The target is a fibronectin type-III domain-containing protein.

Target sequence: MCLLRPLLLPPGPPGAPGGVVVRDIGDTSVQLSWSRGFDNHSPIAKYTLQARTLPSGKPVNPANIEGNAETAQVLGLTPWTDYEFRVLASNILGTGEPSGPSSKIQTKEAGQSPGGAVVSGTDTSSP

Starting binder sequence: SWEEERREAMRNPIRVQLIYAYITAEKEGYSKEELEQNFRLVKDYHVKRRPEAKKLFEEVEKEVKKKYGKKYFQ

The predicted pose of the binder on its target:
């Protein structure tokens, strides 16, 4: 009888990040947070943030974030526009499965400020 | 759609792990039985997390065996 050696799971691209949450919604920016997925036996080197407009689905340029981060700011969004986001992790073996999409959010109107202060960059405060 | 892209993107992790299993098998001198066990580990890993992965795994396994499996499966 031949006994097989114990074998380890082969490494691969990371698992999907989880829990993608959109916070601090501005007119041209949002704050994303996500939970780190498992690294599948190779350290996560980066996250890629992806966004698209709704309903058109027009993509917005992705951003690359260091692999030790679980939060990032997305800049360059269009005011008064619906978006959804997802996050992908990559290691030396490649890019893993994307996260599920975030909840749909709408950016604020340009120049509209919740606080009304001009100095805070609230020139985006216009409905 | 992102849903269609996600299904396709699920194939890539499986593909990479199976190719890595072939590379490891050549480097470490695995038998056919040992390589098949390694493939089962990958299958079980993905199916446990997501039962829909069973069909995807079988499709990717066929693809990888056709392209890389000459030494072990001919």
């Amino acid at each position: 009888m031949c006994l097989l050696r114990p074998l380890l799971l082969p490494p691969g691209p990371p698992g999907a990040p989880g829990g993608v949450v959109v916070r601090d919604i501005g007119d041209t920016s949002v704050q994303l947070s996500w939970s780190r997925g498992f690294d599948n036996h190779s350290p996560i080197a980066k996250y890629t943030l992806q966004a698209r407009t709704l309903p058109s689905g027009k993509p917005v340029n992705p951003a690359n974030i260091e692999g030790n981060a679980e939060t990032a700011q997305v800049l360059g969004l269009t005011p008064w526009t619906d978006y959804e986001f997802r996050v992908l992790a990559s290691n030396i073996l490649g890019t893993g499965e994307p996260s599920g999409p975030s909840s749909k959010i709408q950016t604020k109107e340009a120049g509209q400020s919740p606080g009304g202060a001009v100095v805070s960059g609230t020139d985006t405060s216009s409905p | 759609s992102w849903e269609e892209e996600r299904r396709e993107a699920m194939r890539n992790p499986i593909r990479v792990q199976l190719i890595y299993a072939y590379i490891t098998a050549e480097k470490e001198g695995y038998s056919k039985e040992e390589l098949e066990q390694n493939f089962r580990l990958v299958k079980d890993y993905h199916v446990k997390r997501r039962p829909e992965a069973k069909k995807l795994f079988e499709e990717v396994e066929k693809e990888v065996k056709k392209k890389y499996g000459k030494k072990y499966f001919q």

Every structure and binding effect described here is computed, and none has been measured.

## Variant 1: R50Y

Binder Arg50, in a loop, forms a salt bridge with target Glu97. How does R50Y affect affinity?

Prediction: Affinity increases greatly, and this becomes the running best. Tyr50 packs against Glu97, which suggests that a broad ring suits this spot better than a flexible, charged side chain.

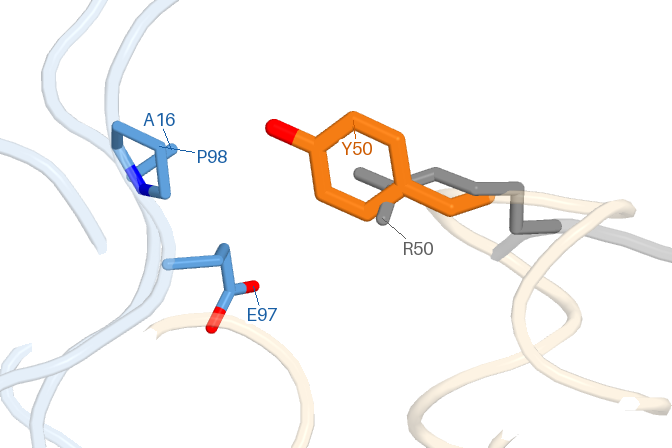
R50Y near target Glu97 and Pro98, with the old side chain gray, the new one orange and target residues blue. Here and below, any dashes link polar atoms that lie close in one sampled model; some don't hold up in repeat predictions, and the text doesn't count them.

## Variant 2: R6Y, E34S, L41A

Binder Arg6, in helix 1, touches target Pro98. In helix 2, Glu34 pairs with target Arg5 and touches Leu4 and Leu7, while Leu41 lies against target Leu7, Leu8 and Leu9. Are R6Y, E34S and L41A a good or bad idea for binding?

Prediction: Bad idea; binding drops sharply, with no reliable placement on the target. Losing a charge pair and hydrophobic surface could both matter, but the edits cannot be judged separately.

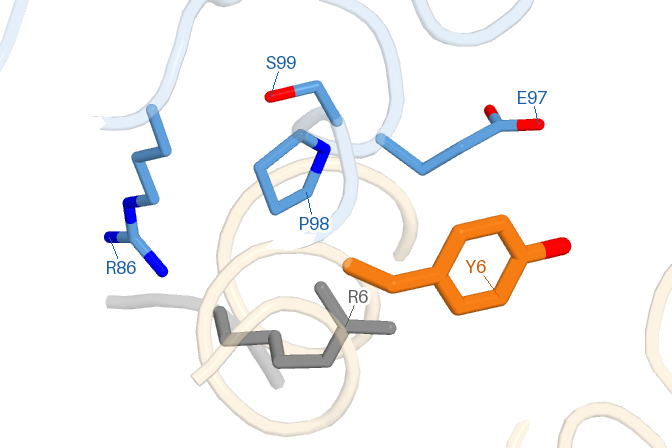
R6Y overlaid on the earlier pose, near target Glu97 and Pro98.

## Variant 3: N38Q

Binder Asn38, in helix 2, touches target Leu7 and Pro10 and hydrogen-bonds to the Leu8 backbone. What is the expected outcome of N38Q?

Prediction: Probably much weaker binding, with an uncertain pose. Glutamine carries the same amide one carbon farther out, and the contacts do not explain why that costs so much here.

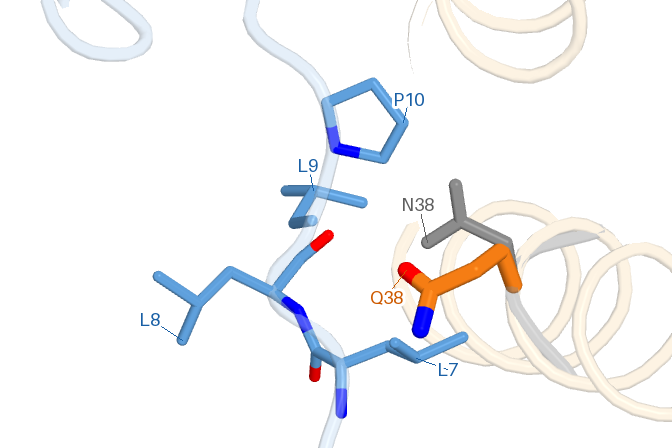
N38Q overlaid on the earlier pose, beside target Leu7 to Pro10.

## Variant 4: L41Y

Binder Leu41 rests on the target's run of leucines, Leu7 to Leu9. What does L41Y do to affinity?

Prediction: Affinity decreases greatly, and no dependable pose emerges. The larger ring may be hard to accommodate with the neighboring side chains as they stand.

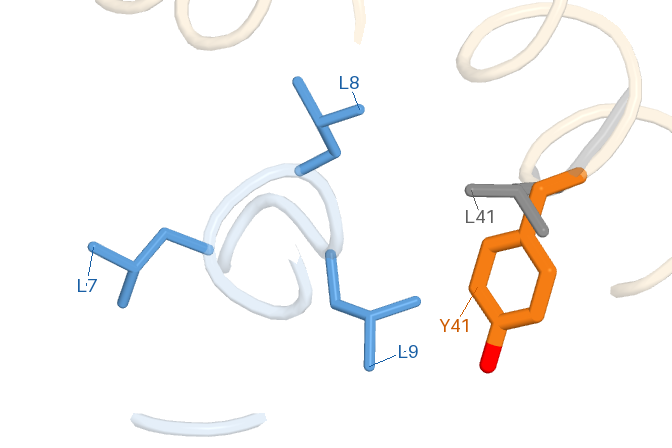
L41Y beside target Leu7, Leu8 and Leu9.

## Variant 5: E34K

Binder Glu34 forms a salt bridge with target Arg5 and touches Leu4 and Leu7. Is E34K a good or bad idea?

Prediction: Bad idea; binding falls steeply. The binder adopts a different pose in which Lys34 has no lasting target contact. Reversing the charge probably turns attraction to Arg5 into repulsion.

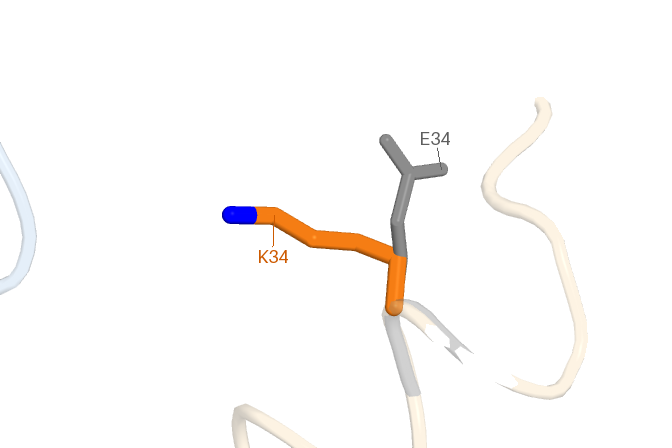
E34K with the old binder overlaid on the new pose and no target residue near enough to draw.

## Variant 6: E5K

Binder Glu5, in helix 1, pairs with Arg86 on a target strand. What should we expect from E5K?

Prediction: Probably greatly diminished binding, without a trustworthy pose. Lysine cannot keep the salt bridge and would likely repel the arginine.

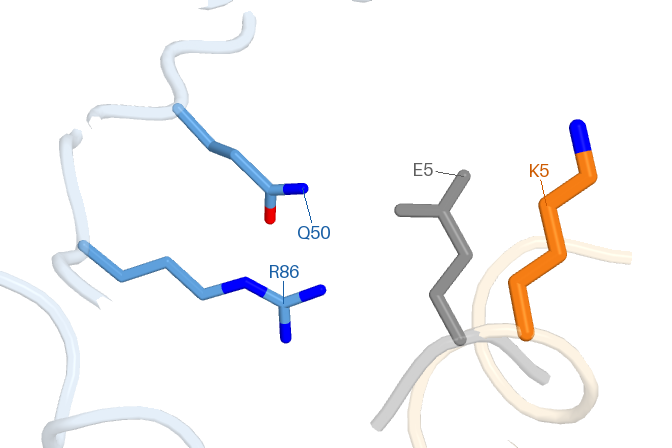
E5K overlaid on the earlier pose, near target Gln50 and Arg86.

## Variant 7: L41F

Binder Leu41 still contacts target Leu7 to Leu9. How does affinity respond to L41F?

Prediction: Affinity decreases sharply, and the placement is unreliable. Phenylalanine lacks tyrosine's hydroxyl yet also fares poorly, suggesting that ring shape is the difficulty in these surroundings.

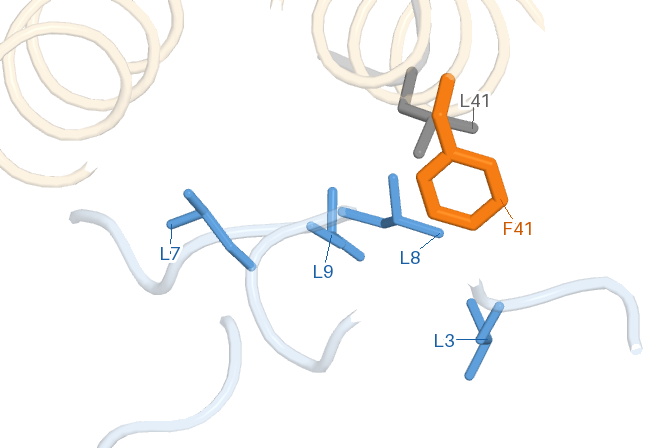
L41F near target Leu3 and Leu7 to Leu9.

## Variant 8: P13R, Q17Y, V42I

In helix 1, binder Pro13 touches target Pro13 and Gly96, while binder Gln17 touches target Pro10 and Gly12 and hydrogen-bonds to the Pro10 backbone. Binder Val42, in helix 2, also meets Pro10. Are P13R, Q17Y and V42I a good idea?

Prediction: No; binding drops heavily and the pose is uncertain. All three add bulk and may crowd the target's proline-rich loop, though none can be singled out.

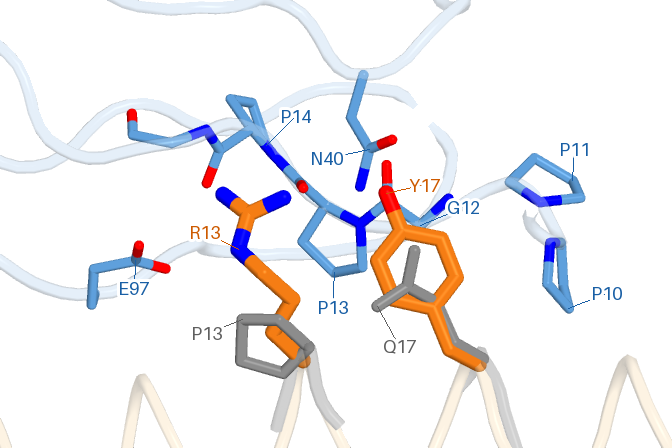
P13R and Q17Y overlaid on the earlier pose, along target Pro10 to Gly15.

## Variant 9: E34R, L41I, Y45S

Binder Glu34 pairs with target Arg5, Leu41 covers target Leu7 to Leu9, and Tyr45, also in helix 2, touches target Leu9 and Phe38. What is the likely outcome of E34R, L41I and Y45S?

Prediction: Probably much poorer binding, with no convincing pose. E34R repeats the charge reversal of E34K, but altered packing at the other two positions may also contribute.

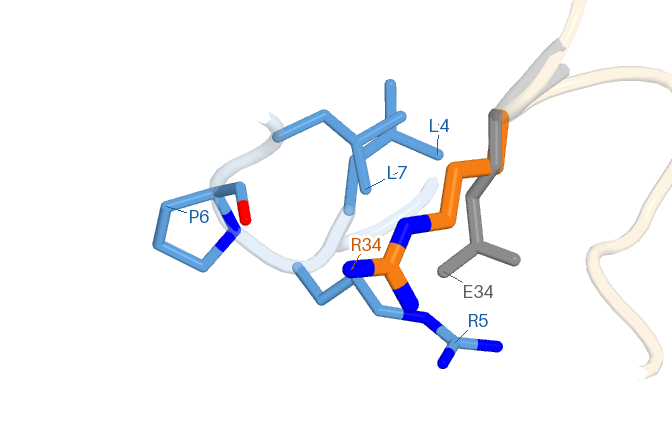
E34R overlaid on the earlier pose, beside target Leu4 to Leu7.

## Variant 10: W2L

Binder Trp2, in helix 1, spreads across target strand residues Gln50 to Arg52 and Glu84 to Arg86. How does W2L change affinity?

Prediction: Affinity decreases greatly, leaving the binder's position in doubt. Leucine is hydrophobic too, but probably too small to replace the wide, flat indole.

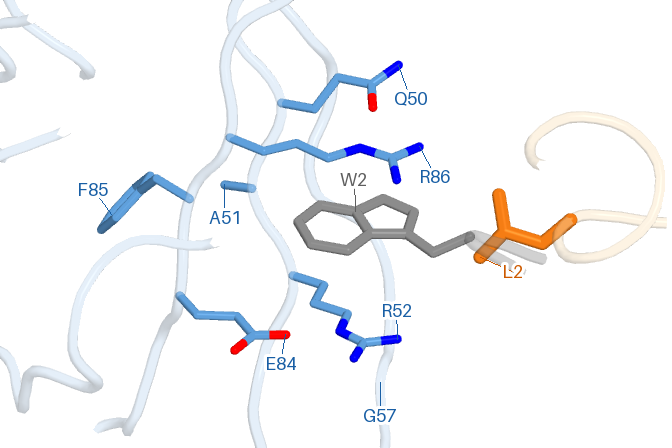
W2L overlaid on the earlier pose, against target Gln50 to Arg52 and Glu84 to Arg86.

## Variant 11: P13D, E34D, Y45A

Binder Pro13 meets target Pro13 and Gly96, binder Glu34 pairs with target Arg5, and binder Tyr45 touches target Leu9 and Phe38. Are P13D, E34D and Y45A good or bad for binding?

Prediction: Bad; binding falls sharply, with no dependable pose. A new charge near target Glu97, a shorter reach toward Arg5 and a missing ring are all possible causes.

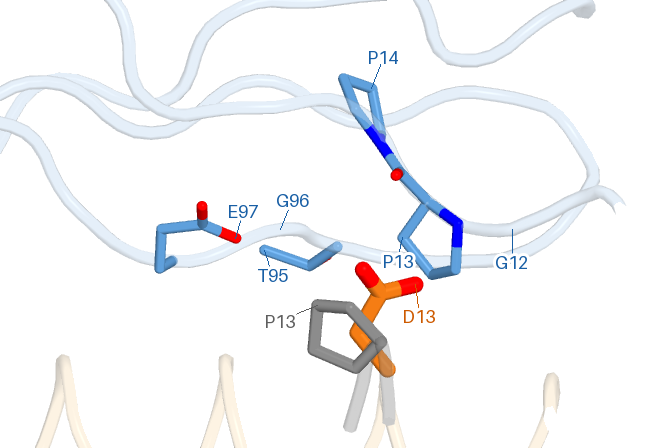
P13D overlaid on the earlier pose, near target Pro13, Gly96 and Glu97.

## Variant 12: A21L

Binder Ala21, in helix 1, only grazes target Pro10. What is the expected effect of A21L?

Prediction: Probably far weaker binding, and an unreliable pose. A light contact need not mean spare room, and leucine may simply be too large here.

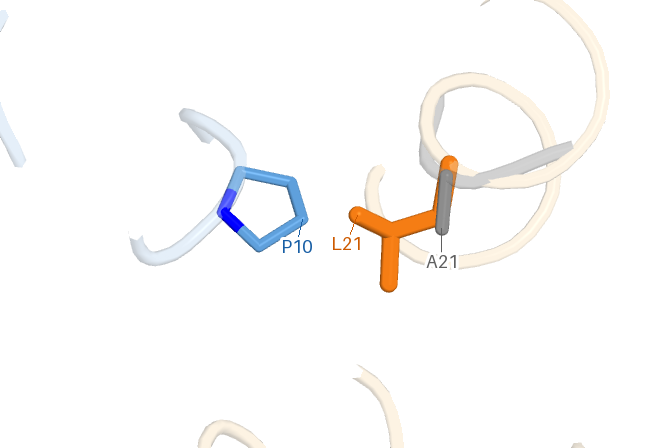
A21L overlaid on the earlier pose, beside target Pro10.

## Variant 13: G29E

Binder Gly29, in the loop between the helices, brushes target Arg5. What does G29E do to affinity?

Prediction: Affinity increases, and G29E joins R50Y in the running best. Glu29 also only brushes Arg5, so direct contact explains little, though opposite charges may attract at a distance. Elsewhere, binder Ala9 and Tyr45 gain contacts with target Glu97 and Asn40, respectively, and Tyr50 hydrogen-bonds to Glu97. Binder Asn12 loses its hydrogen bond to the target Thr95 backbone.

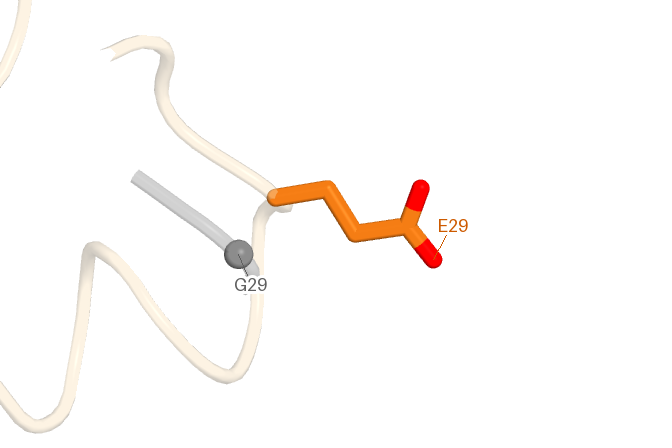
G29E, with no target residue near enough to draw.

## Variant 14: Q17Y, N38L, V47F

Binder Gln17 hydrogen-bonds to target Asn40 and the Pro10 backbone. Binder Asn38 touches Pro10, while Val47, in helix 2, has no lasting target contact. Are Q17Y, N38L and V47F a good or bad idea?

Prediction: Bad idea; binding drops steeply and the placement is doubtful. Removing Gln17's hydrogen-bonding amide is a plausible cause, but Q17Y is never tested alone.

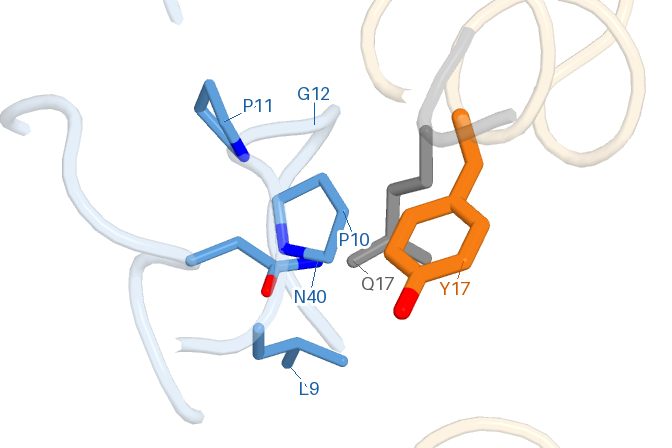
Q17Y overlaid on the earlier pose, near target Pro10 and Asn40.

## Variant 15: Y20K

Binder Tyr20, in helix 1, lies against target Pro11 and Leu93. What outcome is expected from Y20K?

Prediction: Probably greatly diminished binding. Lys20 keeps Pro11 but loses Leu93, and the three contacts gained with G29E disappear. A slender, charged side chain seems a poor cover for this hydrophobic patch.

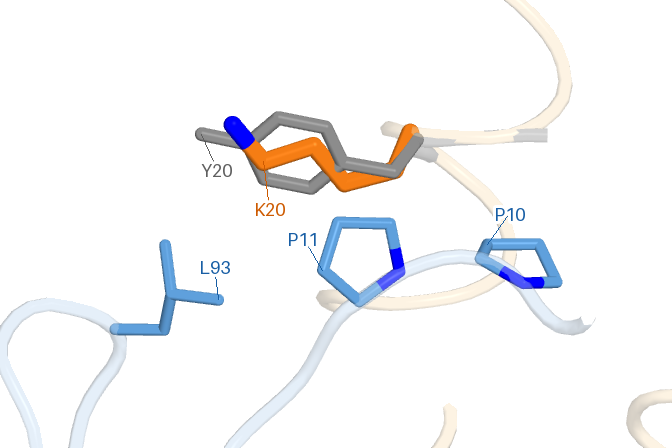
Y20K near target Pro10, Pro11 and Leu93.

## Variant 16: N38Q

In the running best, which now carries Glu29, binder Asn38 touches only target Pro10. How does N38Q affect affinity here?

Prediction: There is no discernible effect, so the running best stays. Gln38 keeps Pro10 and hydrogen-bonds to the target Leu8 backbone. Binder Ala21 now packs against Pro10, and Leu41 against Leu8 and Leu9. Only G29E separates this from variant 3, so an edit's cost can depend on the rest of the binder.

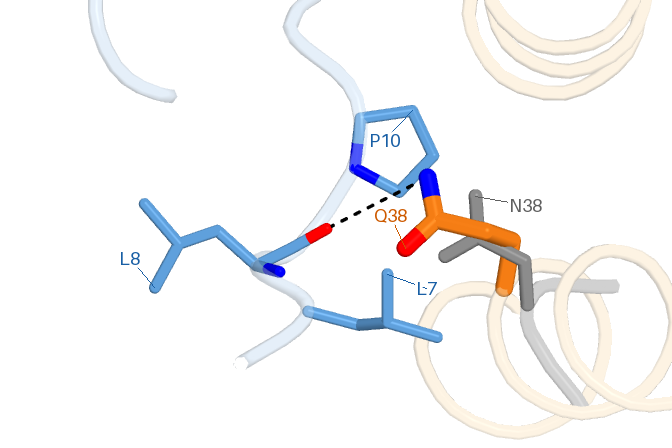
N38Q beside target Leu7, Leu8 and Pro10.

## Variant 17: P13S, N38Q, L41Y

Binder Pro13 touches target Pro13 and Gly96, binder Asn38 touches target Pro10, and binder Leu41 touches target Leu7. Are P13S, N38Q and L41Y a good or bad idea?

Prediction: Good idea; affinity rises, and all three enter the running best. Ser13 retains target Pro13, and Gln38 touches Pro10 and hydrogen-bonds to the Leu8 backbone. Tyr41 lies against target Leu9 and Pro10 and hydrogen-bonds to His41. Elsewhere, binder Trp2 gains a backbone hydrogen bond to target Arg86 but loses contact with Pro101, among other shifts. The changed surroundings may let tyrosine fit where it did not in variant 4, but no single edit can take the credit.

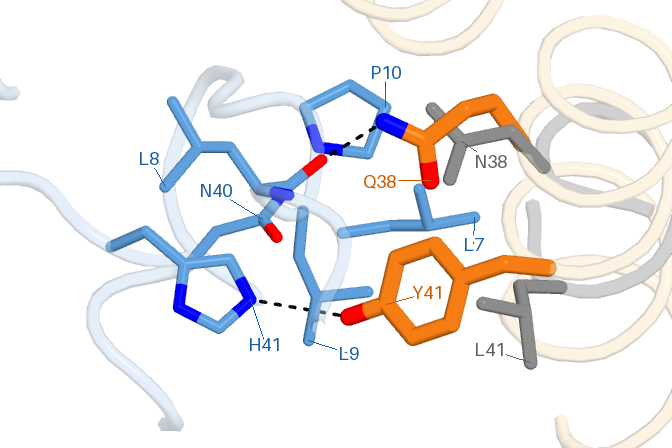
L41Y and N38Q near target Leu7 to Pro10, Asn40 and His41.

## What the target wants

The overall best is variant 17, which carries P13S, G29E, N38Q, L41Y and R50Y and is predicted to bind far better than the start.

Final binder sequence: SWEEERREAMRNSIRVQLIYAYITAEKEEYSKEELEQQFRYVKDYHVKRYPEAKKLFEEVEKEVKKKYGKKYFQ

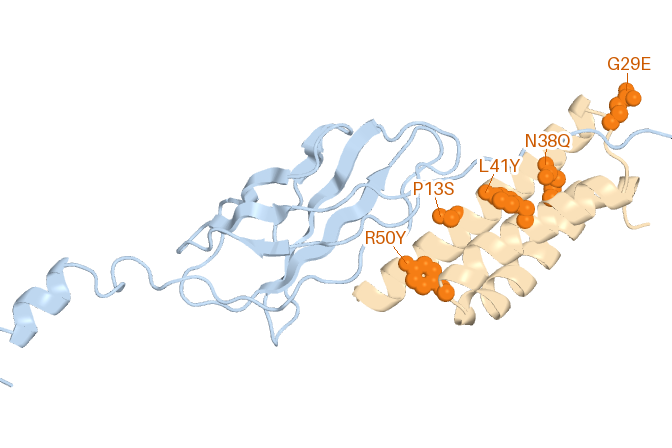
The final complex, with the target pale blue, the binder pale orange and side chains that differ from the start as orange spheres.

The predictions favor aromatic binder residues at three sites: Trp2 across the target's strands, Tyr20 on Pro11 and Leu93, and Tyr50 against Glu97. They also favor negative charge near the target's arginines, with Glu5 facing Arg86 and both Glu29 and Glu34 near Arg5.

Along the target's Leu7 to Pro13 loop, the favored design keeps small side chains at binder positions 13 and 21, and amides at 17 and 38 that hydrogen-bond to the target backbone. Position 41 depends on context: tyrosine is favored only in the company of Ser13, Glu29 and Gln38.

The predictions argue against positive charge at binder positions 5 and 34, giving up the rings at 2 and 20, adding bulk at 21, and placing a ring at 41 without accompanying changes.